Biochemist: The target is a putative PIN family toxin component of a bacterial toxin-antitoxin system.

Its sequence is: MHKVVLDSTVLVSAFLAKAGVSAELLHKAKDGGFDMCLAEEILEEVQRALLQYQKIRKRYHYTDQAVIQFVQNLKIVAHIITGLPSIEVVNSDPNDNMVVACALKAQADFIVTRDNDLLSLENYEDIKVVTPENFMGILRGDKHKPSF

The starting design is an 85-residue minibinder: RTIEEELREVLVQIAALFAAVGDPEVSVPDLYGQLDATMENFEAPVMQAARRGEENRPGVVALRDEIDELLDRLQALIDERHARQ

Computed backbone of the complex, before any changes:
């Protein structure tokens, strides 16, 4: 069973695009396809992005209550990781360093993200950093298919 | 990488999607799937810009506004093609 951290970019996309790859990953987590690990700080960023980032709200239509319910559902499905170590793996980006800290504390096998600074790590202390599309391919056993 | 570099990559994806909309061999479900993927790739740098306080930098504003307009056009074109089928 893979232990996987999804960062806020993936979680926000899953909320906004119900038929997309990120949403499909959440369905697989809910069905026990992998162990989803999240820090409260990741959930706070999801909530902030969906409630306060005016450009996202302007483009998409959703209620505040839907966002609150989404975050509560994530807490039910995920293993919540606490006591994150203070690290500086990604230069001068506290959010990216928090995601890596969450993965280290959880002993995660993967970080799934669309953040190119995180993706540039490729592999950090046996944690693989991949896109949602690449991770979906791994779950399907598609070892020979290149990433999208 | 800068926010502007990330947004320019989204513009490349948009150009490819415009070409795909014009290709009758690309199915409507595939077009919606590509639009969703492009929108996900757009959302990430938008979130990063806001988190970093860079959302009002003129280059970011200009690229984001252009992408918003093009995504609206793509949505409309795919919807029109869907309605004909």
């Amino acid at each position: 069973m893979h232990k996987v951290v999804l960062d806020s970019t993936v979680l926000v996309s899953a909320f906004l695009a119900k038929a997309g790859v990120s949403a499909e990953l959440l369905h697989k987590a809910k069905d026990g396809g992998f162990d989803m690990c999240l820090a409260e700080e990741i959930l706070e960023e999801v909530q902030r992005a969906l409630l306060q980032y005016q450009k996202i709200r302007k483009r998409y239509h959703y209620t505040d209550q839907a966002v609150i319910q989404f975050v509560q559902n994530l807490k039910i499905v995920a293993h919540i990781i606490t006591g994150l170590p203070s690290i500086e793996v990604v230069n001068s980006d506290p959010n990216d360093n928090m995601v890596v800290a969450c993965a280290l504390k959880a002993q995660a096998d993967f970080i799934v993200t669309r953040d190119n600074d995180l993706l540039s790590l490729e592999n950090y202390e046996d944690i693989k950093v991949v896109t949602p599309e690449n991770f979906m391919g791994i779950l399907r056993g598609d070892k020979h298919k290149p990433s999208f | 990488r800068t926010i502007e570099e990330e947004l320019r990559e989204v513009l490349v994806q948009i150009a490819a999607l415009f070409a795909a909309v014009g290709d009758p061999e690309v199915s409507v479900p595939d077009l919606y799937g590509q639009l969703d993927a492009t929108m996900e790739n757009f959302e990430a740098p938008v979130m990063q810009a806001a988190r970093r306080g860079e959302e009002n930098r003129p280059g970011v504003v200009a690229l984001r506004d252009e992408i918003d307009e093009l995504l609206d056009r793509l949505q409309a074109l795919i919807d029109e093609r869907h309605a004909r089928q």

How does it sit on the target?

Structural biologist: Mostly along its second helix. There, binder M47 lies among target S8, T9, V12, A49 and Y53, binder E43 hydrogen-bonds to target S13 and Y60, and binder E40 forms a salt bridge with target R114. On helix 3, binder D68 and D72 pair with target R59, while E6 on helix 1 reaches target N116. All the structures and outcomes here are computed predictions, with no experiment to confirm them.

Biochemist: Each step is compared with the parent sequence, the best design so far. What happens with E43->L and R64->M together?

Structural biologist: The pair is strongly favored by the calculation and is carried forward. On helix 2, L43 gives up the glutamate's hydrogen bonds and nestles against target S13, L16 and I56. On helix 3, M64 still touches target K55, but without the arginine's positive charge beside it. Nearby, binder R51 trades its salt bridge to target D93 for contact with target E45. A better match to a greasy patch and less charge repulsion are both plausible reasons, but neither change is tried alone.

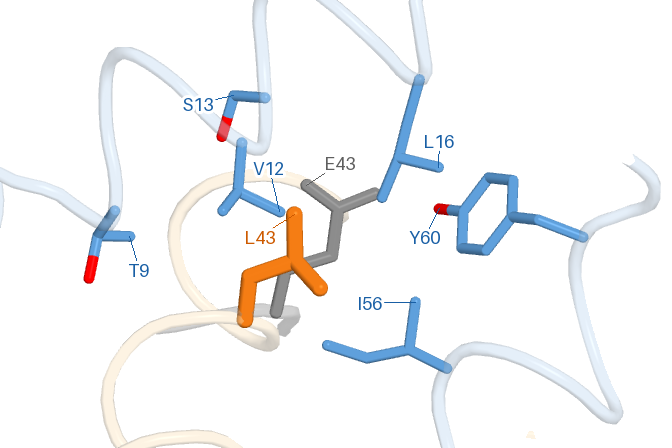
E43->L, with the old side chain gray, the new one orange, and target residues including S13, L16, I56 and Y60 blue. Only one of the repeated predictions is pictured each time, with dashes for its possible hydrogen bonds; some don't hold up in repeat predictions, and the text doesn't count them.

Biochemist: What about the next residue along, A44->V?

Structural biologist: It is predicted to be beneficial and joins the parent sequence. Alanine only grazes target T9 and R114, whereas valine rests against target R114 and D115. Binder V46 also gains contact with target I56. The extra methyl groups probably fill spare room, since even charged residues offer carbon atoms to lean on.

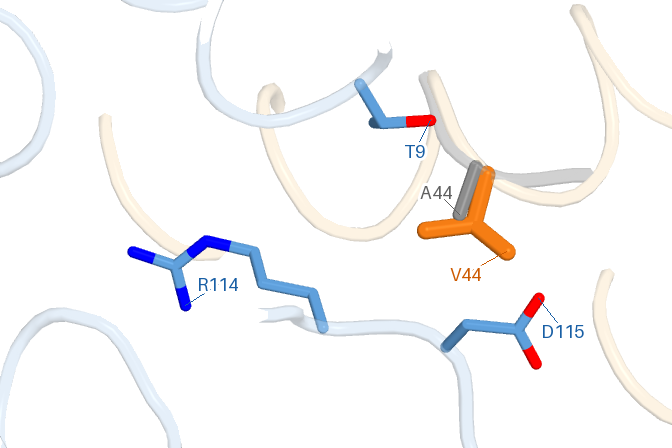
A44->V beside target T9, R114 and D115.

Biochemist: And E40->R, a turn earlier on helix 2?

Structural biologist: The calculation disfavors it. Glutamate has a hydrogen bond to target S22 and the salt bridge to target R114. Arginine loses both and, although it pairs with target E133, brings a long, positive side chain up against that same R114. Repulsion, crowding or both may outweigh the new pairing.

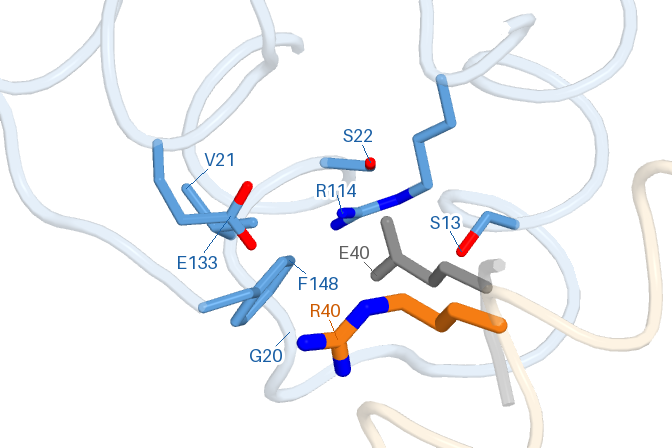
E40->R with target S13, S22, R114 and E133.

Biochemist: How does E9->T on helix 1 fare?

Structural biologist: It is predicted to be neutral, so the parent sequence stays. E9 hydrogen-bonds to target N116, and the shorter threonine makes no lasting contact. That bond seems to contribute little, perhaps because water can satisfy the same polar groups.

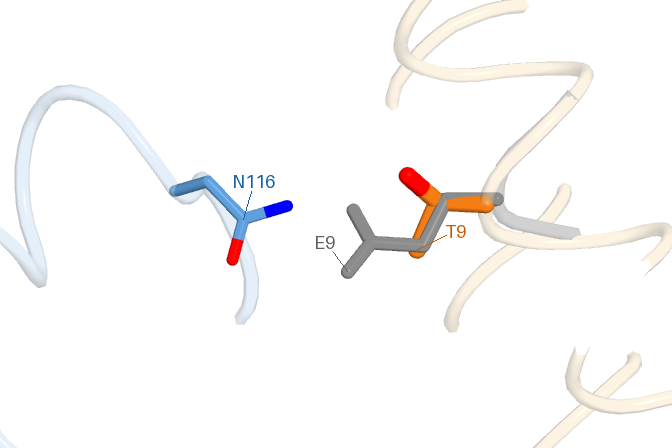
E9->T near target N116.

Biochemist: Back on helix 2, what does M47->L do?

Structural biologist: That is predicted to be strongly deleterious. Methionine reaches target S8, T9, V12, E45, A49 and Y53, and of these leucine keeps only T9 and V12. Binder V46 also loses touch with target K55. Both side chains are hydrophobic and similar in volume, but leucine is shorter and branched, so this pocket appears to need methionine's reach and flexibility.

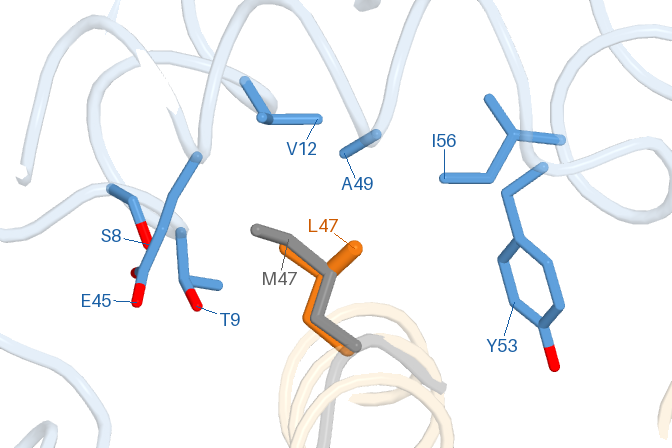
M47->L among target S8, T9, V12, E45, A49 and Y53.

Biochemist: And its neighbour, Q48->Y?

Structural biologist: It is disfavored by the calculation. Glutamine hydrogen-bonds to target D115, while tyrosine merely skims target D93, D96, D115 and D117. Binder V44 also loses its contact with target D115. A bulky ring is probably a poor substitute for an amide against these acidic residues.

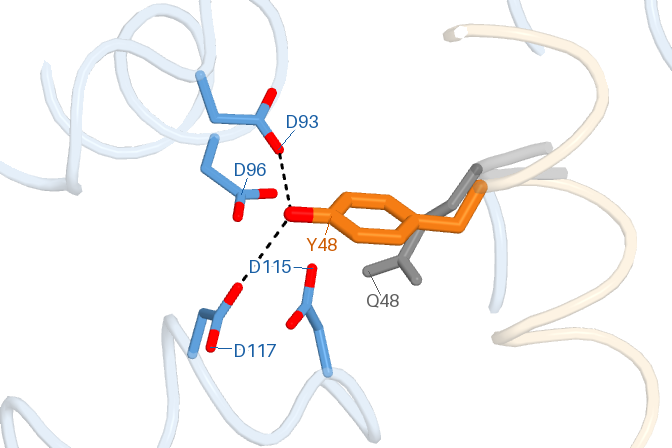
Q48->Y with target D93, D96, D115 and D117.

Biochemist: What comes of combining N41->Q and R51->F?

Structural biologist: Together these helix 2 changes are predicted to be deleterious. Q41 gains a hydrogen bond to the backbone of target R114, a residue that asparagine hardly reaches. F51 lies against target P94 and N95, but loses the contact and salt bridge that arginine now makes with target E45. The missing charge pair is a reasonable suspect, though this step cannot separate the two changes.

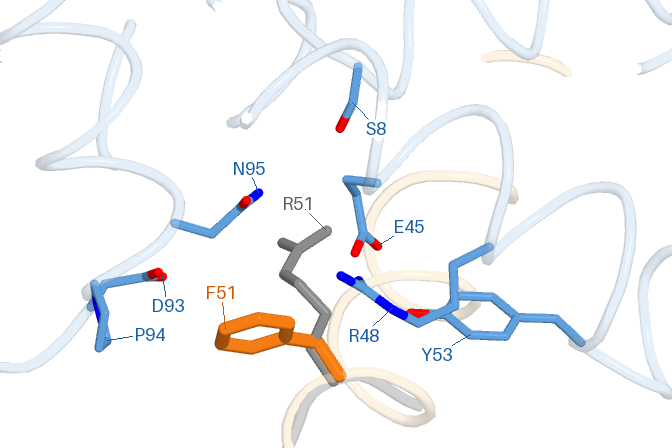
R51->F near target E45, P94 and N95.

Biochemist: What about R51->I by itself?

Structural biologist: The calculation strongly disfavors it. Isoleucine still touches target E45 and N95 but cannot form the salt bridge, and binder M47 loses contact with target A49. Some helix 1 contacts go too. I infer that a hydrophobic group suits this polar spot badly and may unsettle the neighbouring pocket.

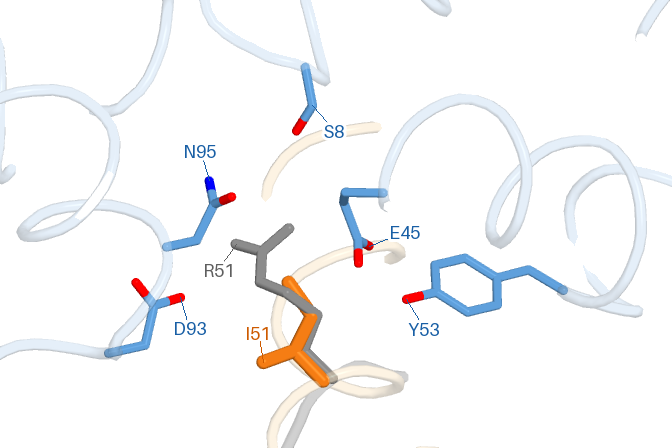
R51->I with target E45, Y53 and N95.

Biochemist: How does V46->M on the same helix turn out?

Structural biologist: It is predicted to be deleterious. Valine touches target K55 and I56, while methionine keeps only the lysine, and binder V44 slips away from target D115. A longer side chain need not make more contact, and the compact valine seems to fit this space better.

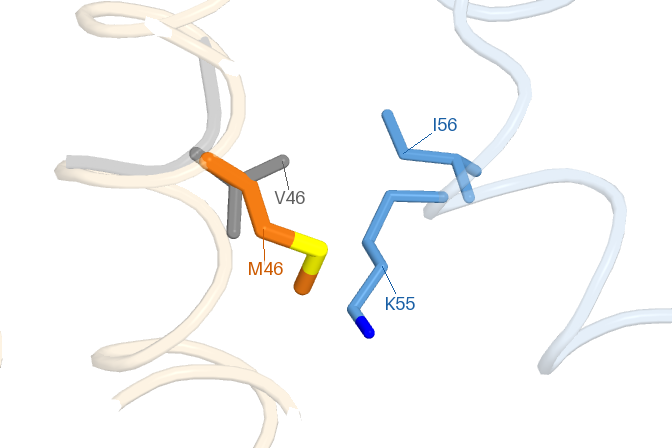
V46->M beside target K55 and I56.

Biochemist: And an aromatic ring in the pocket, M47->F?

Structural biologist: That change is disfavored, though less severely than leucine. Phenylalanine keeps all of methionine's partners and adds target I56, so the pocket contacts alone don't explain it. Elsewhere, binder Q48 loses its hydrogen bond to target D115, and helix 1 loses some contact. The rigid ring may fill the pocket at the price of shifting its surroundings.

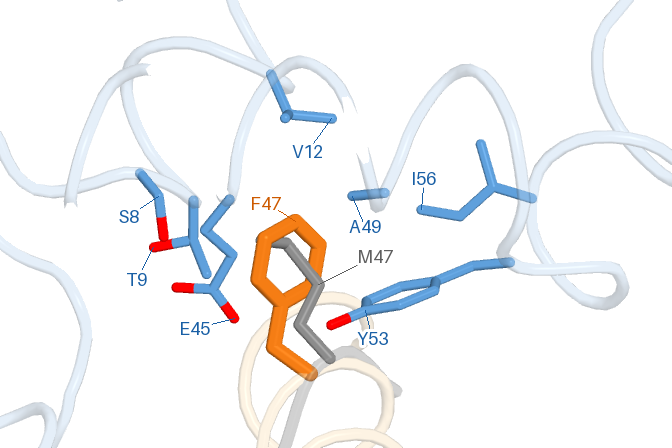
M47->F among target S8, T9, V12, A49, Y53 and I56.

Biochemist: What does E6->S do on helix 1?

Structural biologist: The prediction is neutral. Glutamate leans on target N116 and hydrogen-bonds to it, whereas serine has no consistent partner. As with binder E9, a visible hydrogen bond to this asparagine appears dispensable.

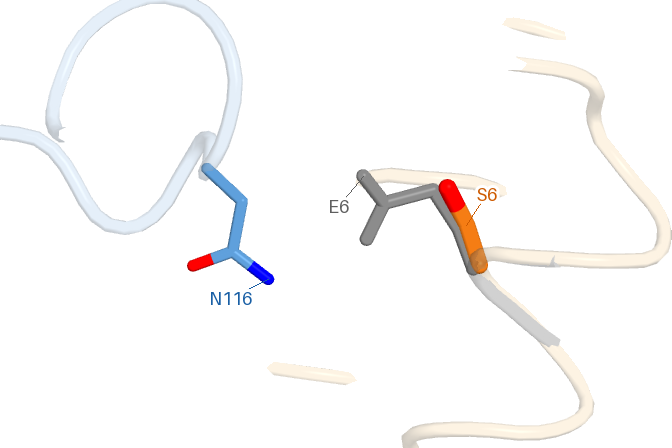
E6->S near target N116.

Biochemist: And D36->E, earlier in helix 2?

Structural biologist: It is neither favored nor disfavored. Aspartate brushes target A19 and G20, and the longer glutamate settles against A17 in the same target loop. Extending the same charge a little farther gives a new contact with no evident gain, so D36 stays.

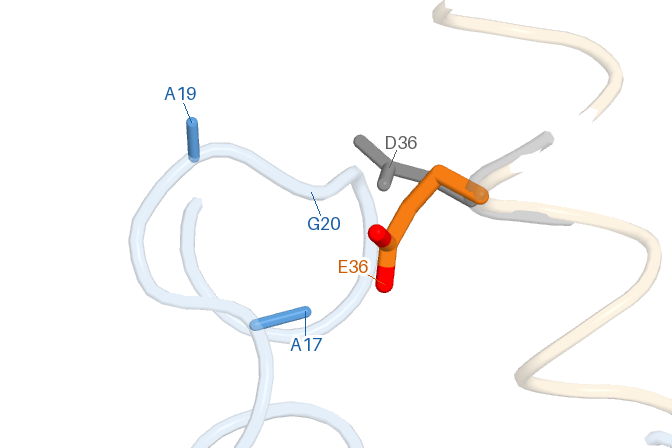
D36->E beside target A17, A19 and G20.

Biochemist: What happens with a small polar residue, R51->T?

Structural biologist: It is predicted to be deleterious. Threonine hydrogen-bonds to target N95 but no longer reaches target E45. Its polarity may explain why it costs less than isoleucine. Still, every replacement tried at binder position 51 removes the salt bridge and every such design falls behind, which suggests that arginine's length and charge matter.

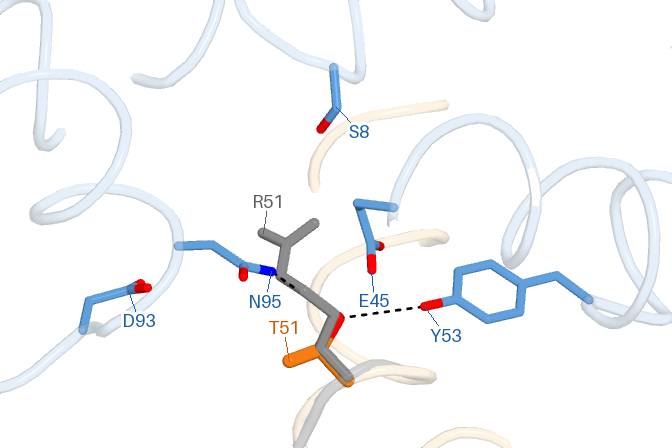
R51->T with target E45, D93 and N95.

Biochemist: How about D72->A on helix 3?

Structural biologist: That is predicted to be neutral. The salt bridge to target R59 disappears, and alanine finds nothing in its place. Binder D68 also pairs with that arginine, which may make D72 redundant. Salt bridges evidently differ in what they are worth.

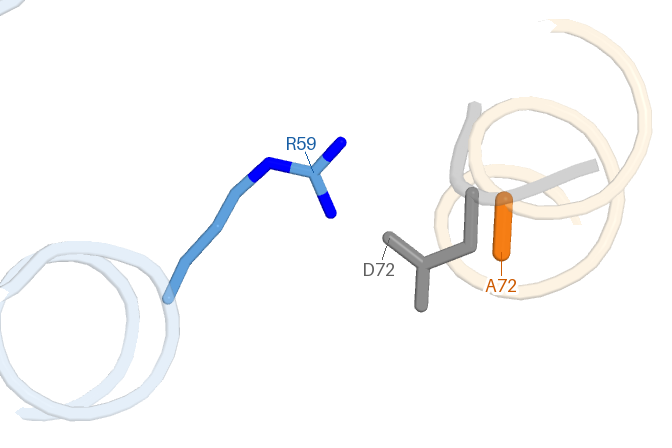
D72->A near target R59.

Biochemist: What does E40->G do?

Structural biologist: It is favored by the calculation and enters the parent sequence. Glycine gives up the bonds to target S22 and R114 and makes only faint contact itself. Binder D36, however, now rests on target G20 and hydrogen-bonds to the backbone of target V21, despite approaching the like charge of target E133. Binder E6 largely lets go of target N116. Glycine usually costs helix stability, so my inference is that removing the side chain compensates by letting this stretch sit closer.

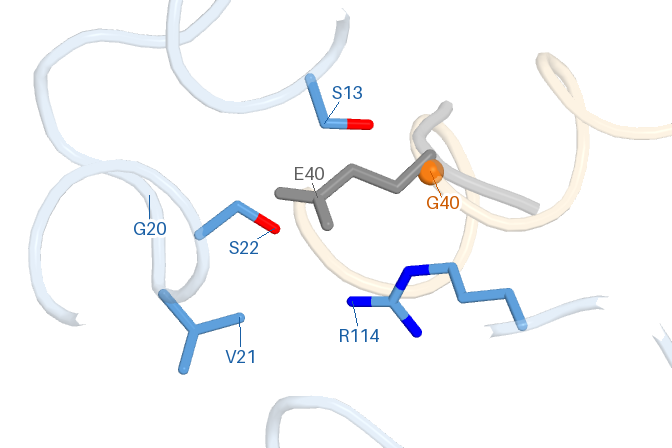
E40->G with target S13, G20, V21, S22 and R114.

Biochemist: And next to it, M39->Q?

Structural biologist: The change is predicted to be neutral, and M39 remains. Methionine lies against target Y60, whereas glutamine only brushes target R59, and binder D68 gains closer contact with that arginine. This methionine seems far less important than binder M47.

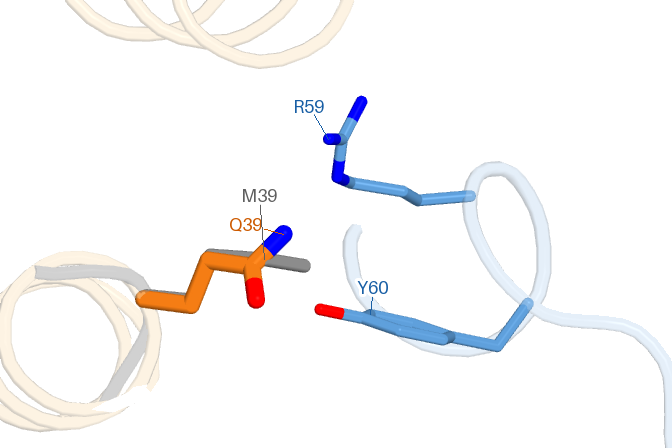
M39->Q beside target R59 and Y60.

Biochemist: What about E6->Q in this parent sequence?

Structural biologist: The calculation has no clear preference, so E6 stays. The glutamate now scarcely reaches target N116, and glutamine has no stable contact. Binder E9 also loses its hydrogen bond to target N116, again suggesting that these helix 1 contacts carry little weight.

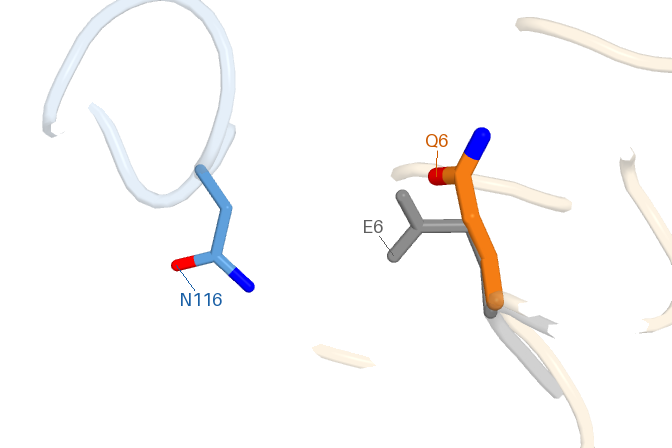
E6->Q near target N116.

Biochemist: And E6->Q together with G40->Q?

Structural biologist: That combination is predicted to be strongly deleterious. Q6 again has no partner, and since that change is neutral alone, G40->Q is the likely cause. Q40 touches target S13 and hydrogen-bonds to target R114, yet binder D36 loses its hold on target G20 and V21. This fits the idea that a long side chain at binder position 40, whether acidic, basic or uncharged, props the helix away from the target.

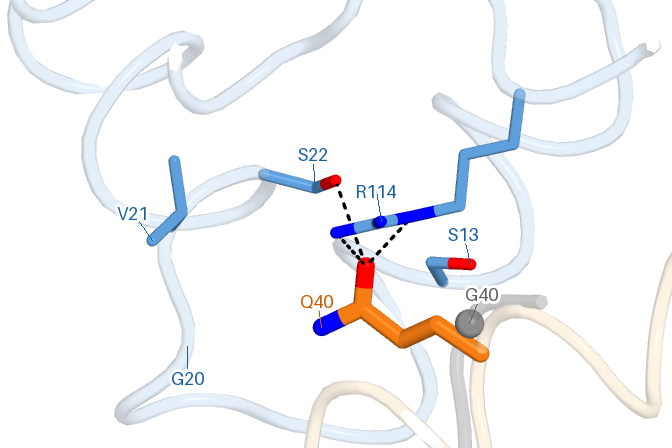
G40->Q with target S13, G20, V21 and R114.

Biochemist: How does N41->A on helix 2 fare?

Structural biologist: It is predicted to be neutral and is not kept. Asparagine and alanine both make only glancing contact with target R114. Binder F42 gains contact with target K55, while binder E6 nears the like charge of target D117, with no clear net effect. The asparagine's amide appears unnecessary.

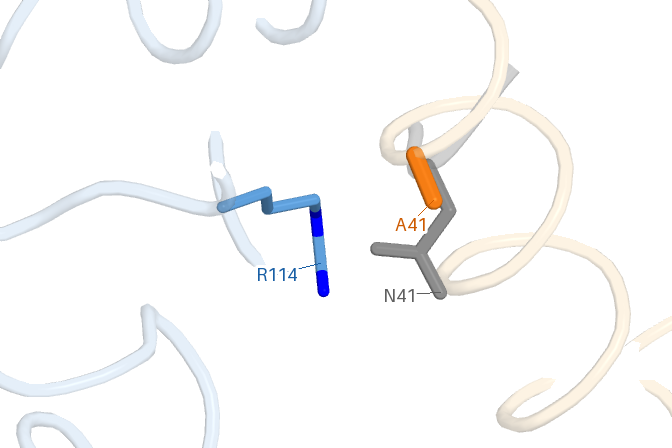
N41->A beside target R114.

Biochemist: Which design comes out best overall?

Structural biologist: The one carrying E40->G, E43->L, A44->V and R64->M. The calculation strongly favors it over the start, and its interface is predicted with confidence.

Its sequence is: RTIEEELREVLVQIAALFAAVGDPEVSVPDLYGQLDATMGNFLVPVMQAARRGEENRPGVVALMDEIDELLDRLQALIDERHARQ

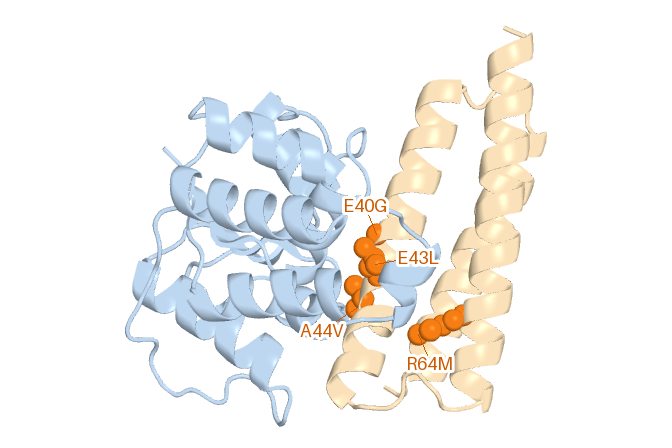
The whole final complex, with the target pale blue, the binder pale orange, and side chains that differ from the start as orange spheres.

Biochemist: So what does this target want from a binder?

Structural biologist: The predictions favor a closely seated helix with a well-fitted hydrophobic centre. Binder position 47 prefers long, flexible methionine in the pocket around target T9, V12, A49 and Y53. Compact valines suit binder positions 44 and 46, and position 40 does best with glycine. Binder position 51 prefers arginine, which can pair with target E45. Leucine at 43, against target L16 and I56, and uncharged methionine at 64, beside target K55, are favored as a pair.

On helix 3, acidic binder residues D65, D68 and D72 complement target K55 and R59, although D72 appears expendable. Binder positions 6, 9, 36, 39 and 41 tolerate the single changes tried. The predictions argue against a long side chain at binder position 40, leucine or phenylalanine at 47, methionine at 46, tyrosine at 48, and giving up the positive charge at 51.